Designing an antibody Fv against a Larkinella LytTR family regulator

The antibody fragment in this study covered a patch of strands and adjoining loops on a LytTR family transcriptional regulator from Larkinella. The strands offered mostly aromatic and aliphatic side chains, while the loops added prolines and several polar or charged groups. All structures and binding changes described here were predicted by computation, and none was observed in an experiment.

Target sequence: MLIPSSSSSGSVTSDSVLQLYFRGSRQHVFQSSDLVCLQGDGNYTWLHWRDHPSIIMPKTLKQLAGILPAESFARVHRNSIVNCQYVERVERLKTGLGAIHLKNGMVVPISRRRWELIYDLLRNA

Starting design: VH: QVQLVQSGAEVKKPGASVKVSCKAFGYTFTDYLMHWVRQAPGQGLEWVGWIYPDDGYTRYAQKFQGRVTMTRDTSISTAYMELSRLRSDDTAVYYCARSTMLNPGIFDSWGQGTMVTVSS VL: DIQMTQSPSSVSASVGDRVTIACQASQYINNYVNWYQQRPGKAPQLLIYAASNLQSGVPSRFSGSGSGTDFTLTINSLQPEDFATYYCQQYEGTTFTFGGGTKLEIK

Folding the sequences together gives this model.
Amino acid sequence: MLIPSSSSSGSVTSDSVLQLYFRGSRQHVFQSSDLVCLQGDGNYTWLHWRDHPSIIMPKTLKQLAGILPAESFARVHRNSIVNCQYVERVERLKTGLGAIHLKNGMVVPISRRRWELIYDLLRNA
Amino acid sequence: QVQLVQSGAEVKKPGASVKVSCKAFGYTFTDYLMHWVRQAPGQGLEWVGWIYPDDGYTRYAQKFQGRVTMTRDTSISTAYMELSRLRSDDTAVYYCARSTMLNPGIFDSWGQGTMVTVSS
Amino acid sequence: DIQMTQSPSSVSASVGDRVTIACQASQYINNYVNWYQQRPGKAPQLLIYAASNLQSGVPSRFSGSGSGTDFTLTINSLQPEDFATYYCQQYEGTTFTFGGGTKLEIK
């Protein structure tokens, strides 16, 4: 399992590589830059990719968050993490809730308290 | 080698429940997802949901939420689908089918099907 | 849900013919399409996954193509055992939907 970088200075090698293990098979290597969005589903998490069908993992959103580059990924809702690279636009609803429109067409809710973090990440991209 | 063997045909009245079984052979039952797919007479295929036999976690199509329960018995490598409050439009052949978690939408092996007839 | 529209709903053909079956998705789904064959009275069997990859044991006369929203299954030099119903199925997201099917009948 890769350890995510917490630094604004770049890590040389490991921040963009995800090694995923599935029962009965060898581990599979993915790039974190291809991961668009993660959505929690109970104790399971869906991984939504740019160039691969969605994968279901028997790991929590929290467990997977721990291996992602913190500078590139943001927890926008209790059950959703997005890759800031794929944010197309954000929409503020009158209820105080927000919606994130991703470049792959997905729409993900965003809580009020996470709005400022997402906005800041988009500015610093 | 991989073989999925289902229970026999069932005839039920509206309002009843039915439980269909699917016994797995030739692979490690707990390493793969088990799906259920149905086909009304003369009609196409409709995905019902899946179970992960290792921990019993399930996901159901919205249409069936609240009426379907999928379970398994890992000691005999058998998956079950129970459908309650049956209606005449639940008359169909019910198939079990297997996939990996890496590609959960690729159904690489299918059971022979179980005909469930709902009639008054 | 992503809708899959198959055409034609049926086709009559002779042994040795070439047949093409089409499937259209209601939205962009990359190449995340499978094709299944269902012989009369039998369960479906996987023929093609990821639009163009033949499942193990499937004869090379079957081929698939397409990306985005438009997909085709082609059967070259039909054999007697190929007369069946064919289904496309998408797996882009977290739910899975099938086309309405195409019944291939002997002329």
């Amino acid at each position: 399992m890769l350890i995510p970088s917490s630094s604004s200075s770049g890590s040389v090698t490991s921040d963009s590589v995800l090694q995923l293990y599935f029962r009965g098979s060898r581990q599979h290597v993915f790039q974190s830059s291809d991961l668009v969005c993660l959505q929690g589903d109970g104790n399971y998490t869906w991984l939504h990719w740019r160039d691969h069908p969605s994968i279901i993992m028997p790991k929590t959103l929290k467990q997977l968050a721990g291996i992602l580059p913190a500078e590139s990924f943001a927890r926008v809702h209790r059950n959703s993490i997005v890759n800031c690279q794929y944010v197309e636009r954000v929409e503020r609803l009158k209820t105080g809730l927000g919606a994130i429109h991703l470049k792959n067409g997905m729409v993900v809710p965003i809580s009020r308290r996470r709005w400022e973090l997402i906005y800041d990440l988009l500015r610093n991209a | 080698q991989v073989q999925l063997v289902q229970s026999g045909a069932e005839v039920k009245k509206p309002g009843a429940s039915v439980k269909v079984s699917c016994k797995a052979f030739g692979y490690t039952f707990t390493d793969y997802l088990m799906h259920w797919v149905r086909q009304a007479p003369g009609q196409g295929l409709e995905w019902v949901g899946w179970i992960y036999p290792d921990d019993g976690y399930t996901r159901y199509a919205q249409k069936f939420q609240g009426r379907v329960t999928m379970t398994r018995d890992t000691s005999i490598s058998t998956a079950y689908m129970e459908l309650s409050r049956l209606r005449s439009d639940d008359t169909a052949v019910y198939y079990c089918a297997r996939s990996t978690m890496l590609n959960p939408g690729i159904f690489d092996s299918w059971g022979q099907g179980t005909m469930v007839t709902v009639s008054s | 849900d992503i809708q899959m529209t198959q055409s034609p709903s049926s086709v009559s053909a002779s042994v040795g013919d070439r047949v093409t079956i089409a499937c259209q998705a209601s939205q962009y789904i990359n190449n995340y399409v499978n094709w299944y064959q269902q012989r009369p009275g039998k369960a479906p069997q996987l023929l093609i996954y990821a639009a163009s990859n033949l499942q193990s044991g499937v004869p090379s006369r079957f081929s698939g193509s397409g990306s985005g929203t438009d997909f085709t299954l082609t059967i070259n030099s039909l054999q007697p055992e190929d007369f069946a119903t064919y289904y496309c199925q998408q797996y882009e997201g977290t739910t899975f939907t099938f086309g309405g099917g195409t019944k291939l009948e002997i002329k």

Antibody residues carry the prefix VH or VL and are numbered sequentially along each chain. Residues without a prefix belong to the target.

At the start, CDR-H3 lay across a hydrophobic area that included F22, F30, W46, I55 and I56. CDR-H1 and CDR-H2 made polar contacts with R23, D41 and Y44, and VL met the loop running from D51 to S54. Each candidate was built from the working design, meaning the best one so far, and compared with it.

The first candidate was VH Y52W + VH Y57I + VH P104F. Both tyrosines had rested on Y44, VH Y57 had also hydrogen-bonded to the side chain and backbone of D41, and VH P104 had sat against W46 and I56. Predicted binding was far weaker, and the starting design was retained. No reliable bound arrangement emerged. Removing the hydroxyl that served D41 or crowding the interface with larger rings could have been responsible, but the effects could not be separated.

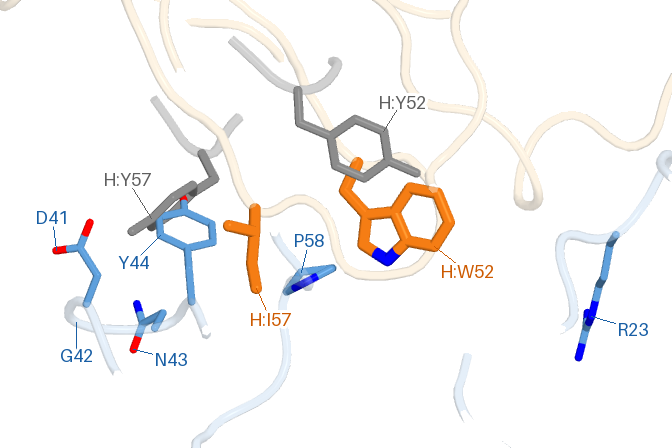
VH Y57I and VH Y52W near target R23, D41, Y44 and P58, with old side chains in gray, new ones in orange and target residues in blue. Only one of the repeated predictions is pictured each time, with dashes for its possible hydrogen bonds; some don't hold up in repeat predictions, and the text doesn't count them.

VL Y91D replaced a CDR-L3 ring that had leaned on P53. Predicted binding was essentially unchanged, and the replacement was not kept. The aspartate only grazed P53 and S54, while VL N30 gained a hydrogen bond to the backbone of R50. That bond may have offset the lost packing in this setting.

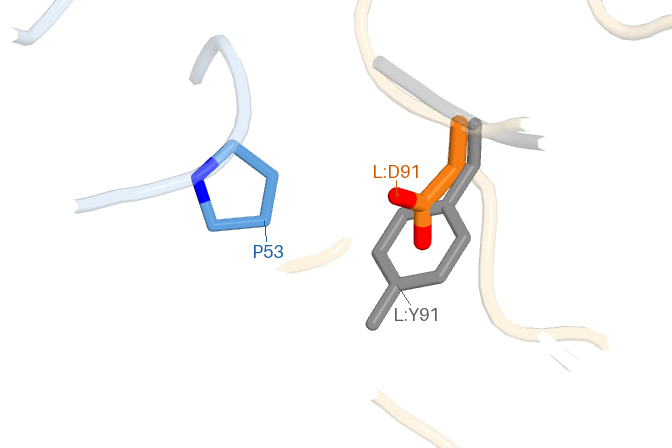
VL Y91D beside target P53.

VH M101I altered a CDR-H3 methionine that had lain across Y44, I56 and P58. It was expected to reduce affinity greatly, so the methionine stayed. The complex could not be modelled with confidence, leaving no contacts to interpret. Isoleucine branches right next to the backbone, and one possibility is that this site could not accommodate bulk there.

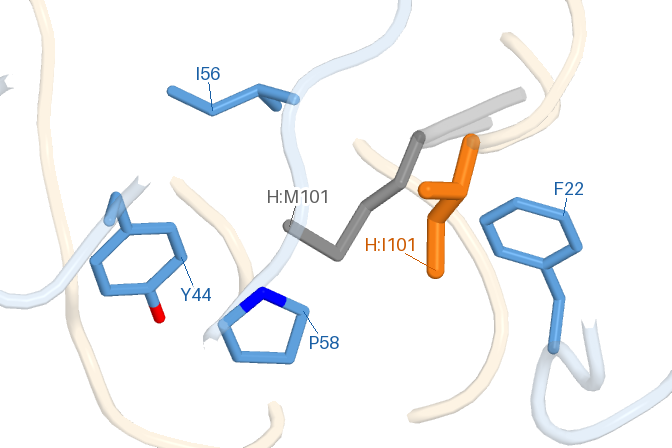
VH M101I among target F22, Y44, I56 and P58.

VL G93K added a side chain where glycine had only brushed S54. This was predicted to boost binding and entered the working design. The lysine reached M106, and neighboring VL E92 gained a backbone-to-backbone hydrogen bond with S54. No salt bridge appeared, so the benefit probably came from packing by the lysine's long hydrocarbon stem and a better-aligned loop.

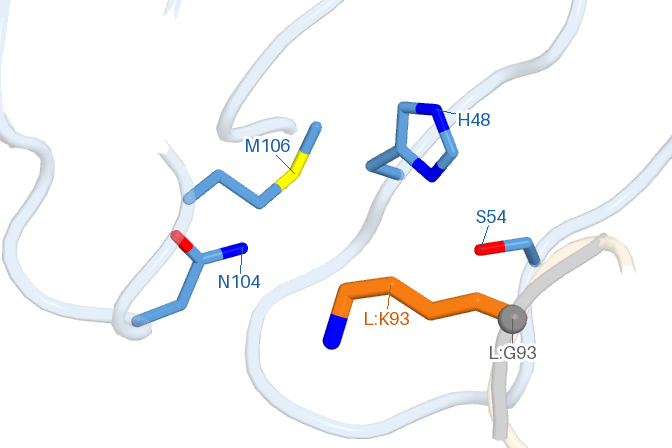
VL G93K with target H48, S54, N104 and M106.

The next candidate, VH L102I, reshaped a side chain nestled among F22, H28, F30, H52 and I55. Predicted binding was stronger, and the replacement was carried forward. Isoleucine gave up H52 but held the other contacts. In addition, VH M101 formed a main-chain hydrogen bond with the backbone of I56, and VH W50 settled against W46. The new shape seems to have improved how the surrounding loops were seated.

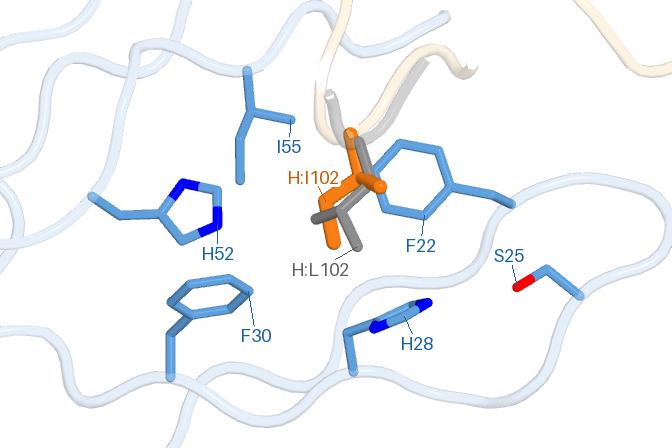
VH L102I among target F22, H28, F30, H52 and I55.

VH W50Y + VH Y52W + VH R59W remodelled CDR-H2. VH W50 had touched W46 and I56, VH Y52 had touched Y44, and VH R59 had formed a salt bridge with D41 while resting on W46. The combination was predicted to diminish binding sharply and was discarded. It gave no dependable structure. VH Y52W had now appeared in two poorly rated candidates, which made it a suspect, although neither isolated it.

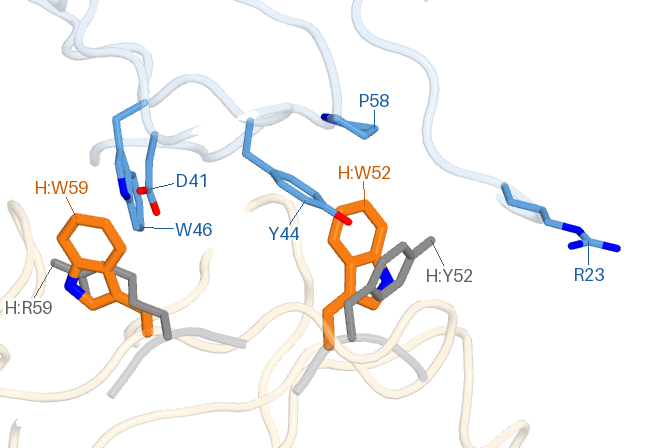
VH Y52W and VH R59W near target R23, D41, Y44 and W46.

VL Y91D was then tried on the updated working design, where the tyrosine still lay against P53. This time predicted binding was much weaker, and the tyrosine remained. As before, aspartate scarcely reached P53 and S54, and VL N30 bonded to the R50 backbone. Now, however, VH W50 and VH R59 came away from W46, and VL E92 lost its backbone pairing with S54. These contacts had arisen since the start, suggesting that the improved fit depended on the ring for support. A replacement tolerated in one background can be costly in another.

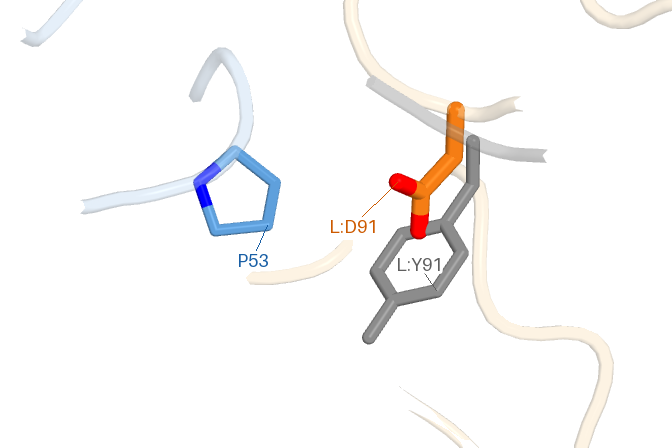
VL Y91D and target P53.

VH R59Y exchanged the arginine that had paired with D41 and touched W46. It was expected to leave affinity about the same and was not adopted. Tyrosine preserved the W46 contact without the salt bridge, and VH Y57 picked up a hydrogen bond to the D41 backbone. The charge pair thus appeared dispensable, at least with that compensation.

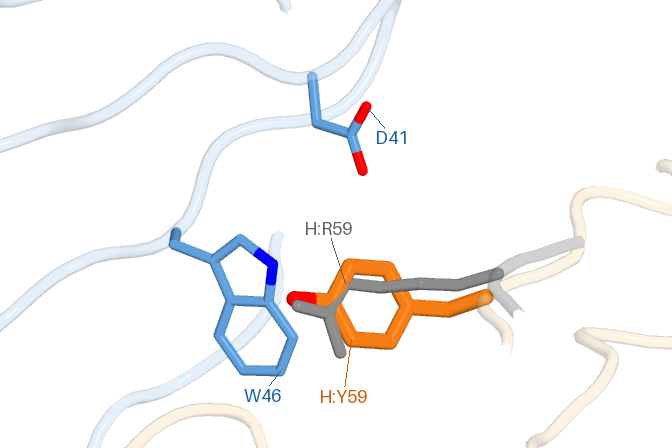
VH R59Y with target D41 and W46.

In CDR-H1, VH D31Q replaced an aspartate that at this stage simply rested against R23. Predicted binding held level, so the working design stood. Glutamine touched both R23 and G24, implying that a neutral polar group could serve about as well as an acid here.

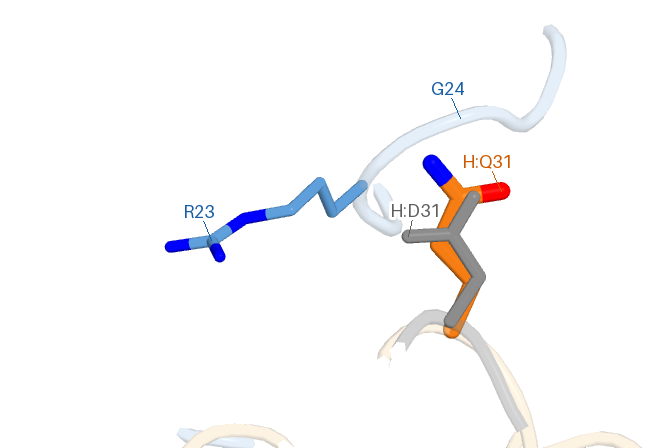
VH D31Q next to target R23 and G24.

VH N103Y enlarged a CDR-H3 residue that had made only glancing contact with H52 and P53. The replacement was expected to enhance affinity and was kept. Tyrosine lay against both residues and hydrogen-bonded to H52, although VH Y57 lost its packing against D41. The ring probably filled space that asparagine had been too short to occupy, while still offering a polar group.

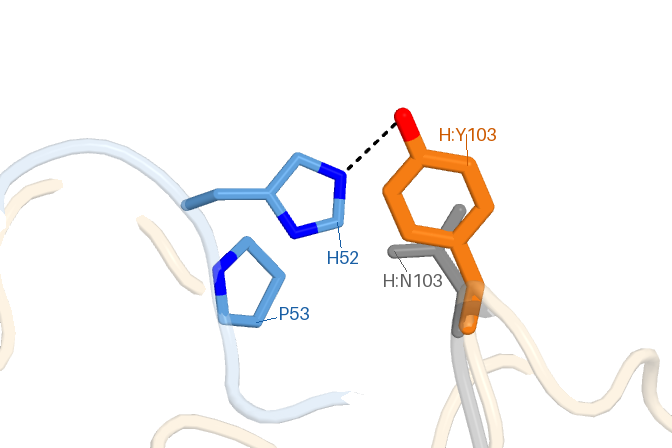
VH N103Y beside target H52 and P53.

VL E92Y changed a glutamate whose main chain had bonded to that of S54. Weaker binding was predicted, and the glutamate stayed. Tyrosine maintained the backbone pairing, and VH Y32 and VH Y57 gained hydrogen bonds to the backbones of G24 and D41, respectively, but VH W50 parted from W46. These mixed changes did not clearly explain the result.

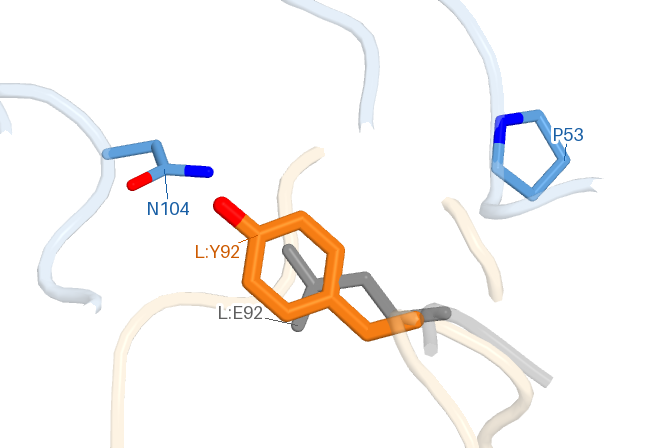
VL E92Y near target P53 and N104.

VL E92K reversed the charge of the same glutamate, the backbone partner of S54. It was predicted to diminish binding severely and was set aside. Lysine merely skimmed the loop from R50 to S54, and the pairing disappeared. Despite some new contacts by VH Y32 and VH Y57, CDR-H3 loosened: VH M101 lost its bond to I56, VH Y103 left P53, and VH P104 left W46. Taken with the tyrosine result, this suggested that glutamate helped position the interface, perhaps through longer-range electrostatics.

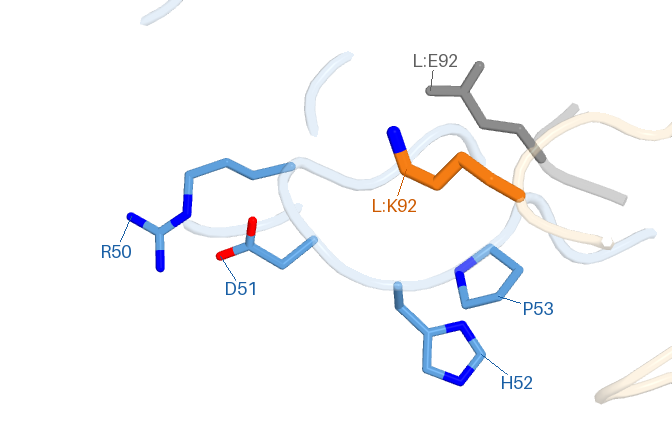
VL E92K with target R50, D51, H52 and P53.

Another candidate combined VH Y52F + VL Y91H + VL E92Y, at positions that had contacted Y44, P53 and the S54 backbone, respectively. It was expected to reduce affinity and was not carried forward. Phenylalanine and histidine preserved their predecessors' packing, and VL Y92 hydrogen-bonded to S54 and the N104 backbone. However, VH W50 and VH R59 lost W46, and VH Y57 traded its bond to the D41 side chain for one to the backbone. VL E92Y was a plausible contributor, having been unfavorable alone.

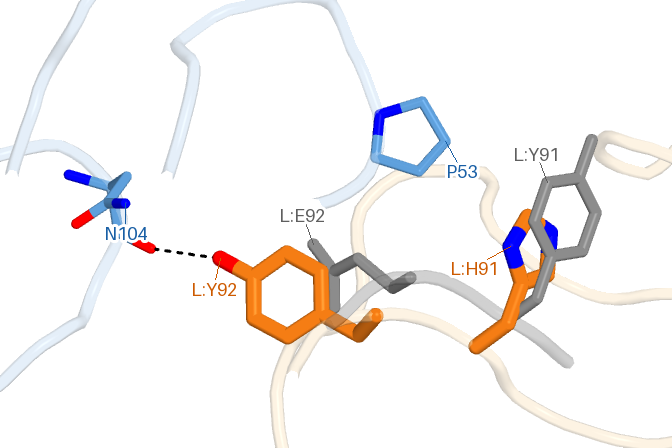
VL E92Y and VL Y91H near target P53 and N104.

In VH G56S + VH M101L + VL Y91H, the glycine had lacked any steady target contact, the methionine had touched Y44, I56 and P58 and bonded to the I56 backbone, and the tyrosine had rested on P53. Predicted binding was stronger, and this became the working design. Leucine exchanged Y44 for F22 while retaining the other contacts, histidine stayed on P53, and serine found no lasting partner. Elsewhere, the VH T30 backbone bonded to R23 and VH Y57 settled onto D41 and I56, while VH D31 left G24. Leucine branches farther from the backbone than isoleucine, which may explain why it fitted, but no single replacement could be credited.

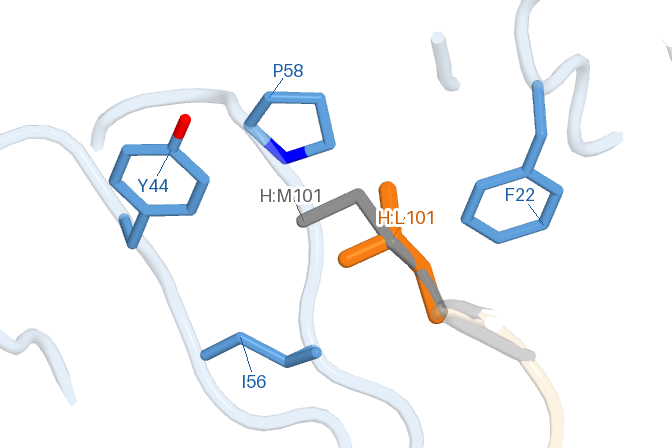
VH M101L among target F22, Y44, I56 and P58.

That candidate was the best overall, with predicted binding far stronger than at the start and a confidently modelled interface. It carried VH G56S + VH M101L + VH L102I + VH N103Y + VL Y91H + VL G93K.

Final design: VH: QVQLVQSGAEVKKPGASVKVSCKAFGYTFTDYLMHWVRQAPGQGLEWVGWIYPDDSYTRYAQKFQGRVTMTRDTSISTAYMELSRLRSDDTAVYYCARSTLIYPGIFDSWGQGTMVTVSS VL: DIQMTQSPSSVSASVGDRVTIACQASQYINNYVNWYQQRPGKAPQLLIYAASNLQSGVPSRFSGSGSGTDFTLTINSLQPEDFATYYCQQHEKTTFTFGGGTKLEIK

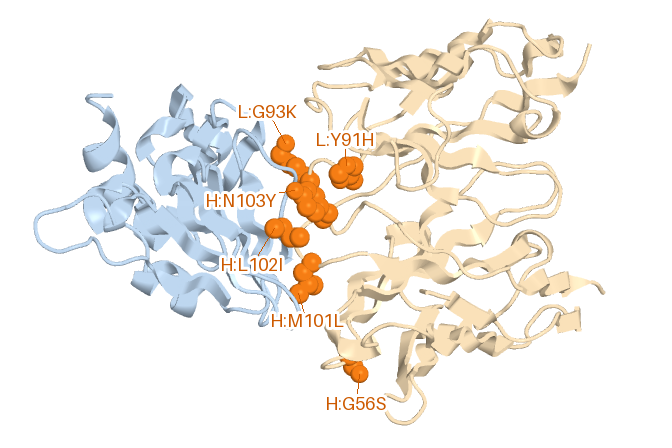
The whole final complex, with the target in pale blue, the binder in pale orange and side chains that differ from the start as orange spheres.

Against this target, the predictions favored a closely fitted, largely hydrophobic CDR-H3: leucine or methionine at VH 101 over I56 and P58, isoleucine at VH 102 against F22, H28, F30 and I55, and tyrosine at VH 103 against H52 and P53. Around it, the favored designs retained VH P104 and VH W50 by W46 and I56, VH Y52 and VH Y57 by Y44 and D41, and acidic residues by R23. VH 31 tolerated glutamine, and VH 59 tolerated tyrosine. In CDR-L3, the predictions favored a ring at VL 91, glutamate at VL 92 with its backbone paired to S54, and a long side chain such as lysine at VL 93 to reach M106. They argued against isoleucine at VH 101, aspartate at VL 91, tyrosine and especially lysine at VL 92, and the combined replacements that brought new tryptophans into CDR-H2. Lost packing against W46 repeatedly accompanied weaker predicted binding, making that contact worth checking even after a replacement on the other chain.